# Antibody Fv design against ribosomal protein bS20

The target was small ribosomal subunit protein bS20 from Mesomycoplasma hyopneumoniae.

Target sequence: MANIKSKIKSITKMQKARARNNAIKSRVKTAIKKAKIAISTDASNKSDLIAKAHSEISKAKSKGVFHKNKANRKISRLNLFANTYTTPAQ

Starting Fv, with heavy (H:) and light (L:) chains each numbered sequentially: VH: QITLKESGPTLVKPTQTLTLTCTFSGFSLNADDIGLSWIRQPPGKALEWLASIYLFDLKENNPSLKSRLTVTKDTSKNQVVLTMTNMDPVDTATYYCARRRNPGGGRFVPDIWGQGTLVTVSS VL: DIQMTQSPSSLSTSVGDRVTITCRASQDIYYYLAWYQQKPGKAPKLLIYAASNLQSGVASRFSGSGSGTDFTFTISSLQPEDVATYFCQQLARYPLTFGQGTKLEIK

All structures and binding effects described here were predicted by computation, and none was measured experimentally.

## Step 1: H:Y54F + H:F56N

In CDR-H2, H:Tyr54 rested against target Ile37 and Thr41, while H:Phe56 covered Thr30, Lys33, Lys34 and Ile37 on the same helix. Mutating both was predicted to diminish binding greatly, and the starting design remained the parent sequence.

H:Phe54 kept the tyrosine's contacts, but H:Asn56 found no lasting partner. Losing the ring at position 56 was the likelier cause, although this step did not separate the two mutations.

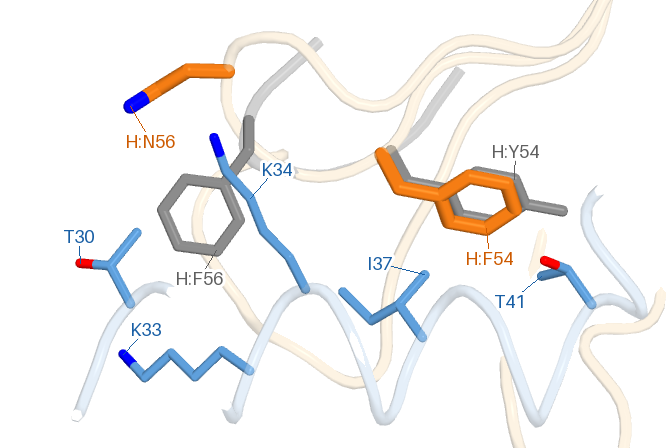
H:Y54F + H:F56N beside target Thr30, Lys33, Lys34, Ile37 and Thr41, with old side chains gray, new ones orange and target residues blue. The close-ups each come from a single predicted structure, whose polar contacts are dashed; only those that persist from model to model count as bonds in the text.

## Step 2: H:F56Q

Here only H:Phe56, the ring lying along the target helix, was replaced. The glutamine variant ranked far lower than the parent sequence and was dropped.

H:Gln56 reached only target Lys34, and new contacts from H:Leu55 to target Lys33 and Ile37 did not compensate. Isoleucine and the hydrocarbon stems of lysines offer a nonpolar surface, which a phenyl ring probably covered better than either amide.

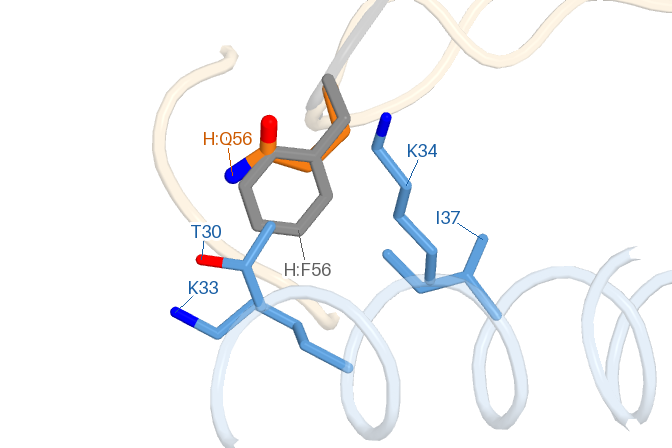
H:F56Q with target Thr30, Lys33, Lys34 and Ile37.

## Step 3: H:G106S + L:D28F

H:Gly106 in CDR-H3 grazed target Ser40 and Tyr85, and L:Asp28 in CDR-L1 lay at the edge of target Pro88 and Ala89. The calculation slightly favored the double mutant, which became the parent sequence.

H:Ser106 hydrogen-bonded through its backbone to target Tyr85, while L:Phe28 only brushed target Pro88. Serine is less flexible than glycine and may have steadied the loop, but the gain could not be assigned to either mutation.

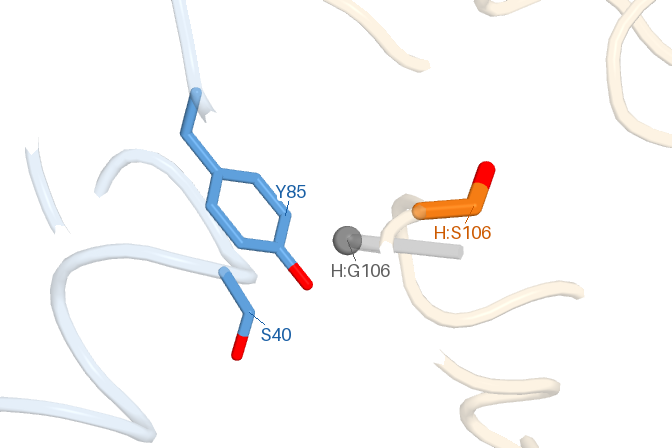
H:G106S with target Ser40 and Tyr85.

## Step 4: H:R107H

In this parent sequence, H:Arg107 of CDR-H3 leaned against target Thr41. Histidine in its place was computed to be unfavorable, so arginine stayed.

H:His107 made only glancing contact with target Ser40 and Tyr85. Hydrogen bonds from H:Ser106 to target Tyr85 and from L:Tyr94 to target Thr41 disappeared, though other contacts formed. The cost may have come from disturbing these neighbors.

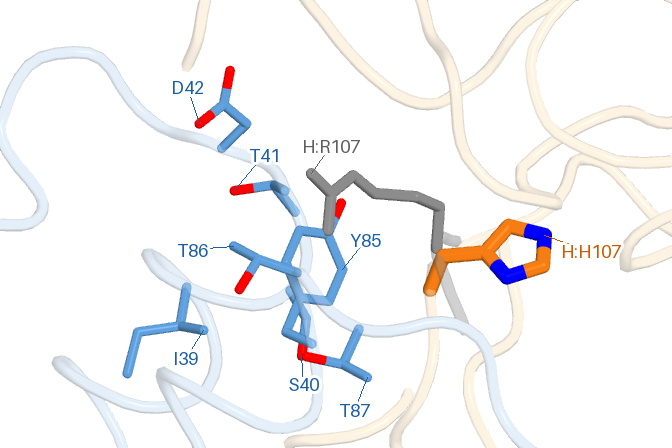
H:R107H amid target Ile39 through Asp42 and Tyr85 through Thr87.

## Step 5: L:Y94N

L:Tyr94 in CDR-L3 lay against target Thr41 and Asp42 and hydrogen-bonded to the Thr41 backbone. Asparagine was predicted to boost binding and was carried forward.

L:Asn94 bonded to the backbones of both target residues, and its own backbone also bonded to Asp42. The pose shifted, bringing H:Glu60 against target Ala43 and Ser44 and moving the H:Ser106 backbone bond to target Ser40. A short amide probably suited the backbone groups exposed where the target helix turned into a loop.

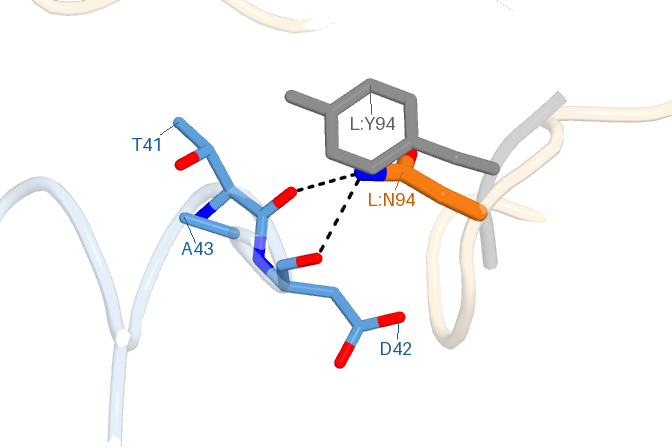
L:Y94N with target Thr41, Asp42 and Ala43.

## Step 6: L:Y30N

L:Tyr30 in CDR-L1 now sat against target Tyr85. With asparagine there, the design ranked about level with the parent sequence, which was retained.

L:Asn30 had no steady contact, but H:Gly105 and H:Arg107 gained hydrogen bonds to target Tyr85 and Thr87, respectively. CDR-H3 may have made up for the missing ring.

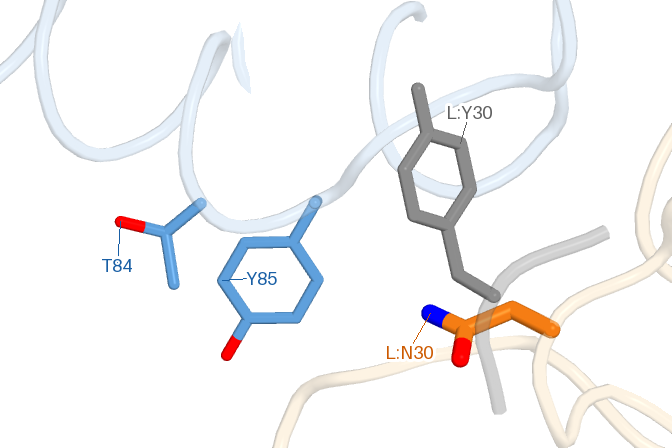
L:Y30N with target Thr84 and Tyr85.

## Step 7: L:Y32F

L:Tyr32 in CDR-L1 hydrogen-bonded to the backbone of target Thr84. Removing its hydroxyl was computed to be slightly favorable, and the mutation joined the parent sequence.

L:Phe32 and H:Ser106 both settled against target Tyr85, while L:Tyr31 left target Pro88. An exposed hydrogen bond competes with water, so contact between aromatic rings may have been worth a little more.

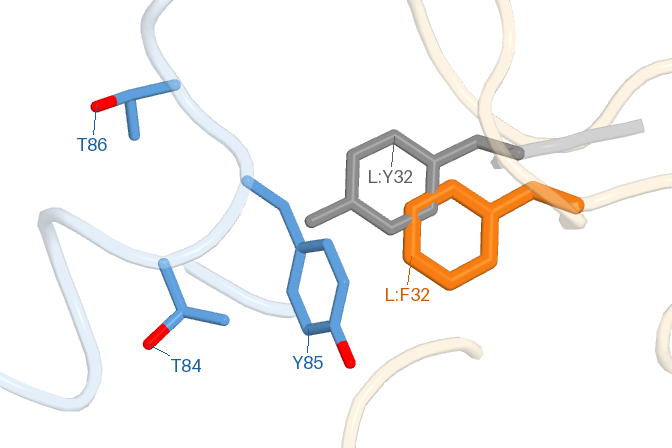
L:Y32F with target Thr84, Tyr85 and Thr86.

## Step 8: L:A92R

L:Ala92 in CDR-L3 scarcely reached target Asp42. Arginine left predicted binding essentially unchanged and was not adopted.

L:Arg92 hydrogen-bonded to target Thr87, but H:Ser106 lost its hold on target Ser40 and Tyr85 as its loop neighbors took over those partners. The contacts seemed to be redistributed with no net benefit.

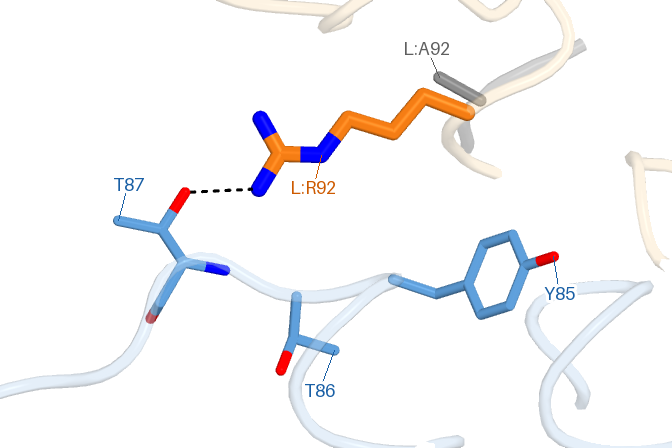
L:A92R with target Tyr85, Thr86 and Thr87.

## Step 9: H:E60H

H:Glu60 in CDR-H2 touched target Ala43 and hydrogen-bonded to the backbone and side chain of target Ser44. The calculation was indifferent to histidine, and glutamate remained.

H:His60 still touched target Ala43 but made its hydrogen bond to target Thr41. One polar arrangement apparently replaced another of similar value.

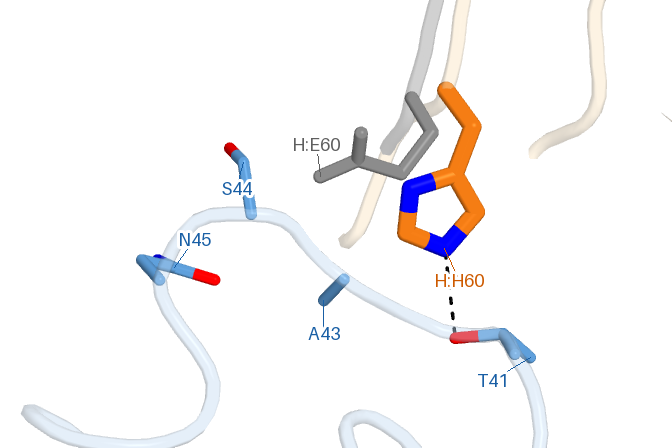
H:E60H with target Thr41, Ala43, Ser44 and Asn45.

## Step 10: H:R107V

By this point H:Arg107 was hydrogen-bonded to the backbone of target Ile39. The valine variant was expected to bind about as well, leaving the parent sequence as it was.

H:Val107 only skimmed target Tyr85, and the H:Ser106 backbone bond switched to that tyrosine. Arginine's charge and reach therefore looked dispensable. The penalty in step 4 may have been particular to histidine or to that earlier parent sequence.

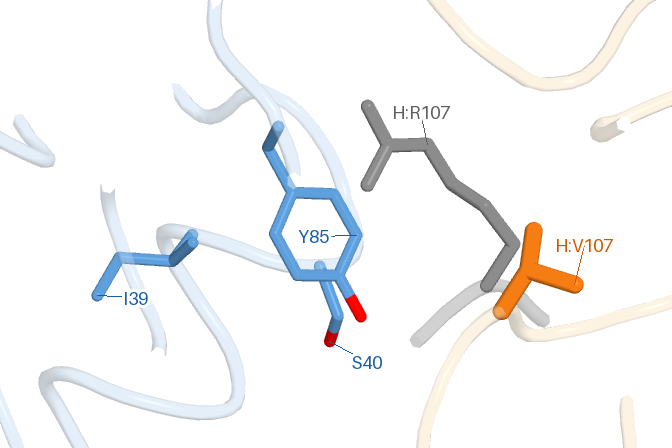
H:R107V with target Ile39, Ser40 and Tyr85.

## Step 11: H:F56Q + H:L58Q

H:Phe56 spanned target Thr30, Lys33, Lys34 and Ile37, sharing the last two with its CDR-H2 neighbor H:Leu58. The double glutamine mutant was expected to be a much weaker binder and was discarded.

H:Gln56 again touched only target Lys34, whereas H:Gln58 kept the leucine's partners. Reduced nonpolar coverage was the likely cause. Because H:F56Q alone had carried a large penalty, the contribution of H:L58Q remained unknown.

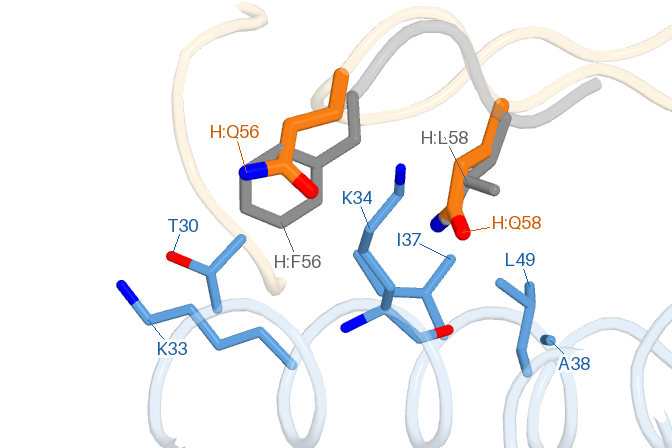
H:F56Q + H:L58Q with target Thr30, Lys33, Lys34, Ile37, Ala38 and Leu49.

## Step 12: H:L58E + L:R93K

H:Leu58 contacted target Lys34 and Ile37, and L:Arg93 in CDR-L3 lay against target Asp42. This pair of mutations was strongly disfavored by the calculation, and neither was kept.

L:Lys93 preserved both charge and contact, while H:Glu58 made only faint contact with target Lys34, Ile37, Asn45 and Leu49 and formed no salt bridge. A carboxylate on a nonpolar patch was the more plausible problem, though it was not tested alone.

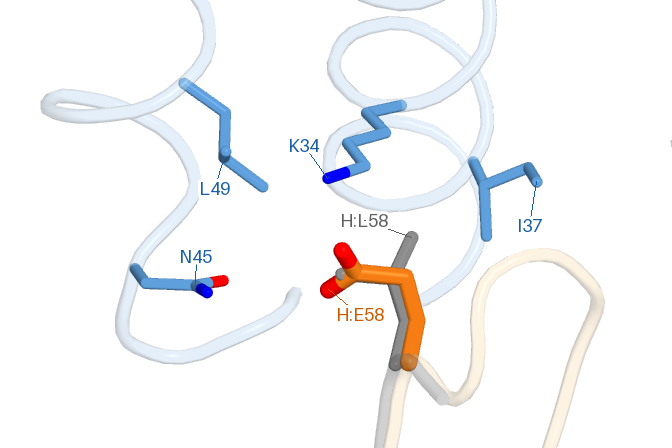
H:L58E with target Lys34, Ile37, Asn45 and Leu49.

## Step 13: H:S106I

H:Ser106 touched target Tyr85 and bonded through its backbone to target Ser40. Isoleucine was computed to be roughly neutral, so serine was retained.

H:Ile106 reproduced both interactions, although L:Phe32 lost contact with target Tyr85. A backbone hydrogen bond needs no particular side chain, which probably explained the tolerance.

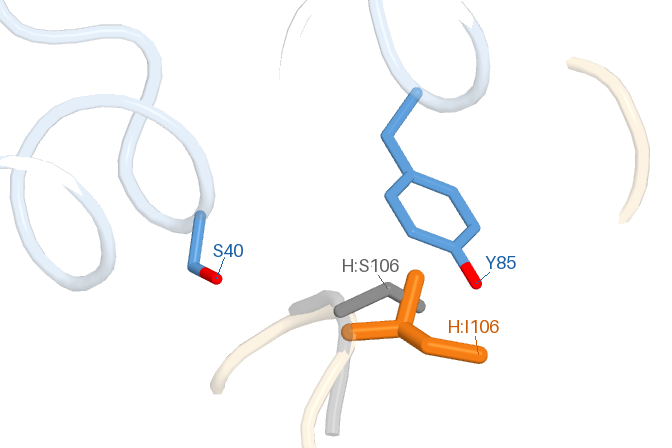
H:S106I with target Ser40 and Tyr85.

## Step 14: L:Y30V

In the current parent sequence, L:Tyr30 rested on target Pro88 and hydrogen-bonded to the backbone of target Thr87. Valine ranked about the same and was not carried forward.

L:Val30 hardly reached target Pro88, while H:Arg107 picked up a hydrogen bond to target Thr87. As in step 6, the target's C-terminal tail appeared to accept alternative partners.

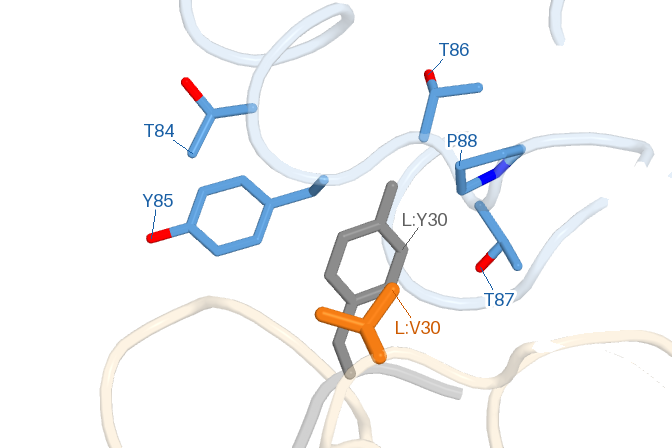
L:Y30V alongside target Thr84 through Pro88.

## Step 15: H:D32Q

H:Asp32 in CDR-H1 sat at the fringe of target Lys33 and Ile37. Changing it to glutamine made no appreciable difference to predicted binding, and the parent sequence stood.

The longer H:Gln32 made fuller contact with both residues. That gain may have been offset by giving up a negative charge near the lysine, but the contacts alone did not explain the result.

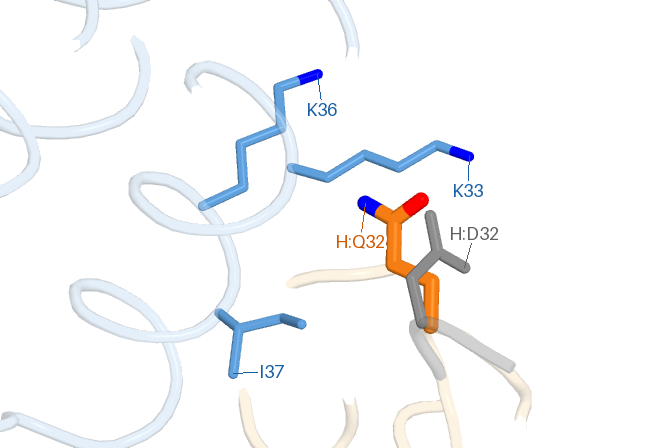
H:D32Q with target Lys33, Lys36 and Ile37.

## Step 16: L:Y30L + L:N94Y

L:Tyr30 engaged target Thr87 and Pro88, while L:Asn94 hydrogen-bonded to the backbones of target Thr41 and Asp42. Together, leucine and tyrosine at these positions were predicted to diminish binding, and both were left out.

L:Leu30 lay along target Thr87, Pro88 and Ala89. L:Tyr94 kept the bond to target Thr41 but lost those to Asp42. Given step 5 and the neutral mutations at position 30, the return to tyrosine was probably responsible.

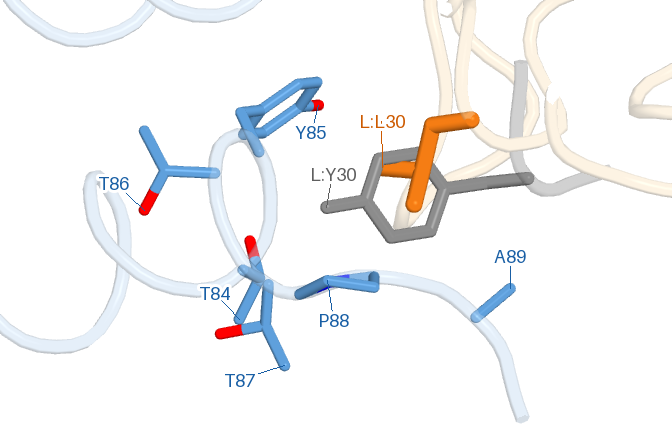
L:Y30L alongside target Thr84 through Ala89.

## Final design: H:G106S + L:D28F + L:Y32F + L:Y94N

The best design was the parent sequence established in step 7, which combined the mutations from steps 3, 5 and 7. It ranked far higher than the starting Fv, and its interface was predicted with confidence.

Final sequence: VH: QITLKESGPTLVKPTQTLTLTCTFSGFSLNADDIGLSWIRQPPGKALEWLASIYLFDLKENNPSLKSRLTVTKDTSKNQVVLTMTNMDPVDTATYYCARRRNPGGSRFVPDIWGQGTLVTVSS VL: DIQMTQSPSSLSTSVGDRVTITCRASQFIYYFLAWYQQKPGKAPKLLIYAASNLQSGVASRFSGSGSGTDFTFTISSLQPEDVATYFCQQLARNPLTFGQGTKLEIK

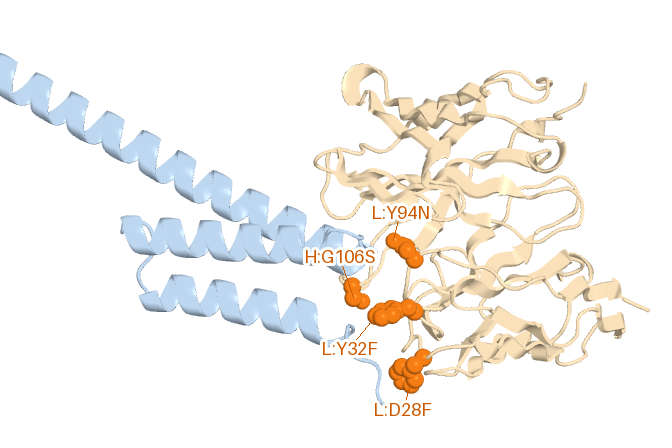
The final complex, with the target pale blue, the binder pale orange and side chains that differ from the start as orange spheres.

## What the predictions favored against bS20

The clearest preference was for nonpolar coverage of the target helix around Lys34 and Ile37. H:Phe56 and H:Leu58 supplied it, with H:Tyr54 and H:Phe108 continuing along the helix to target Thr41. Every variant with an amide at heavy position 56 ranked far lower. Polar side chains at heavy position 58 also looked best avoided, although they were tried only in pairs of mutations.

Where that helix ended, at target Thr41 and Asp42, the predictions favored a compact side chain able to hydrogen-bond to backbone, with L:Asn94 preferred over tyrosine. At target Tyr85, the plain ring of L:Phe32 had a slight advantage. H:Ser106 and L:Phe28 brought a small joint gain, and the latter ended up against target Pro88.

Heavy positions 32, 60 and 106 and light positions 30 and 92 tolerated other side chains, and heavy position 107 accepted valine, though histidine was disfavored in an earlier background. New contacts at these sites often just displaced existing ones. Overall, the predictions favored keeping the hydrophobic face of CDR-H2 intact while satisfying the target's exposed backbone with a short amide from CDR-L3.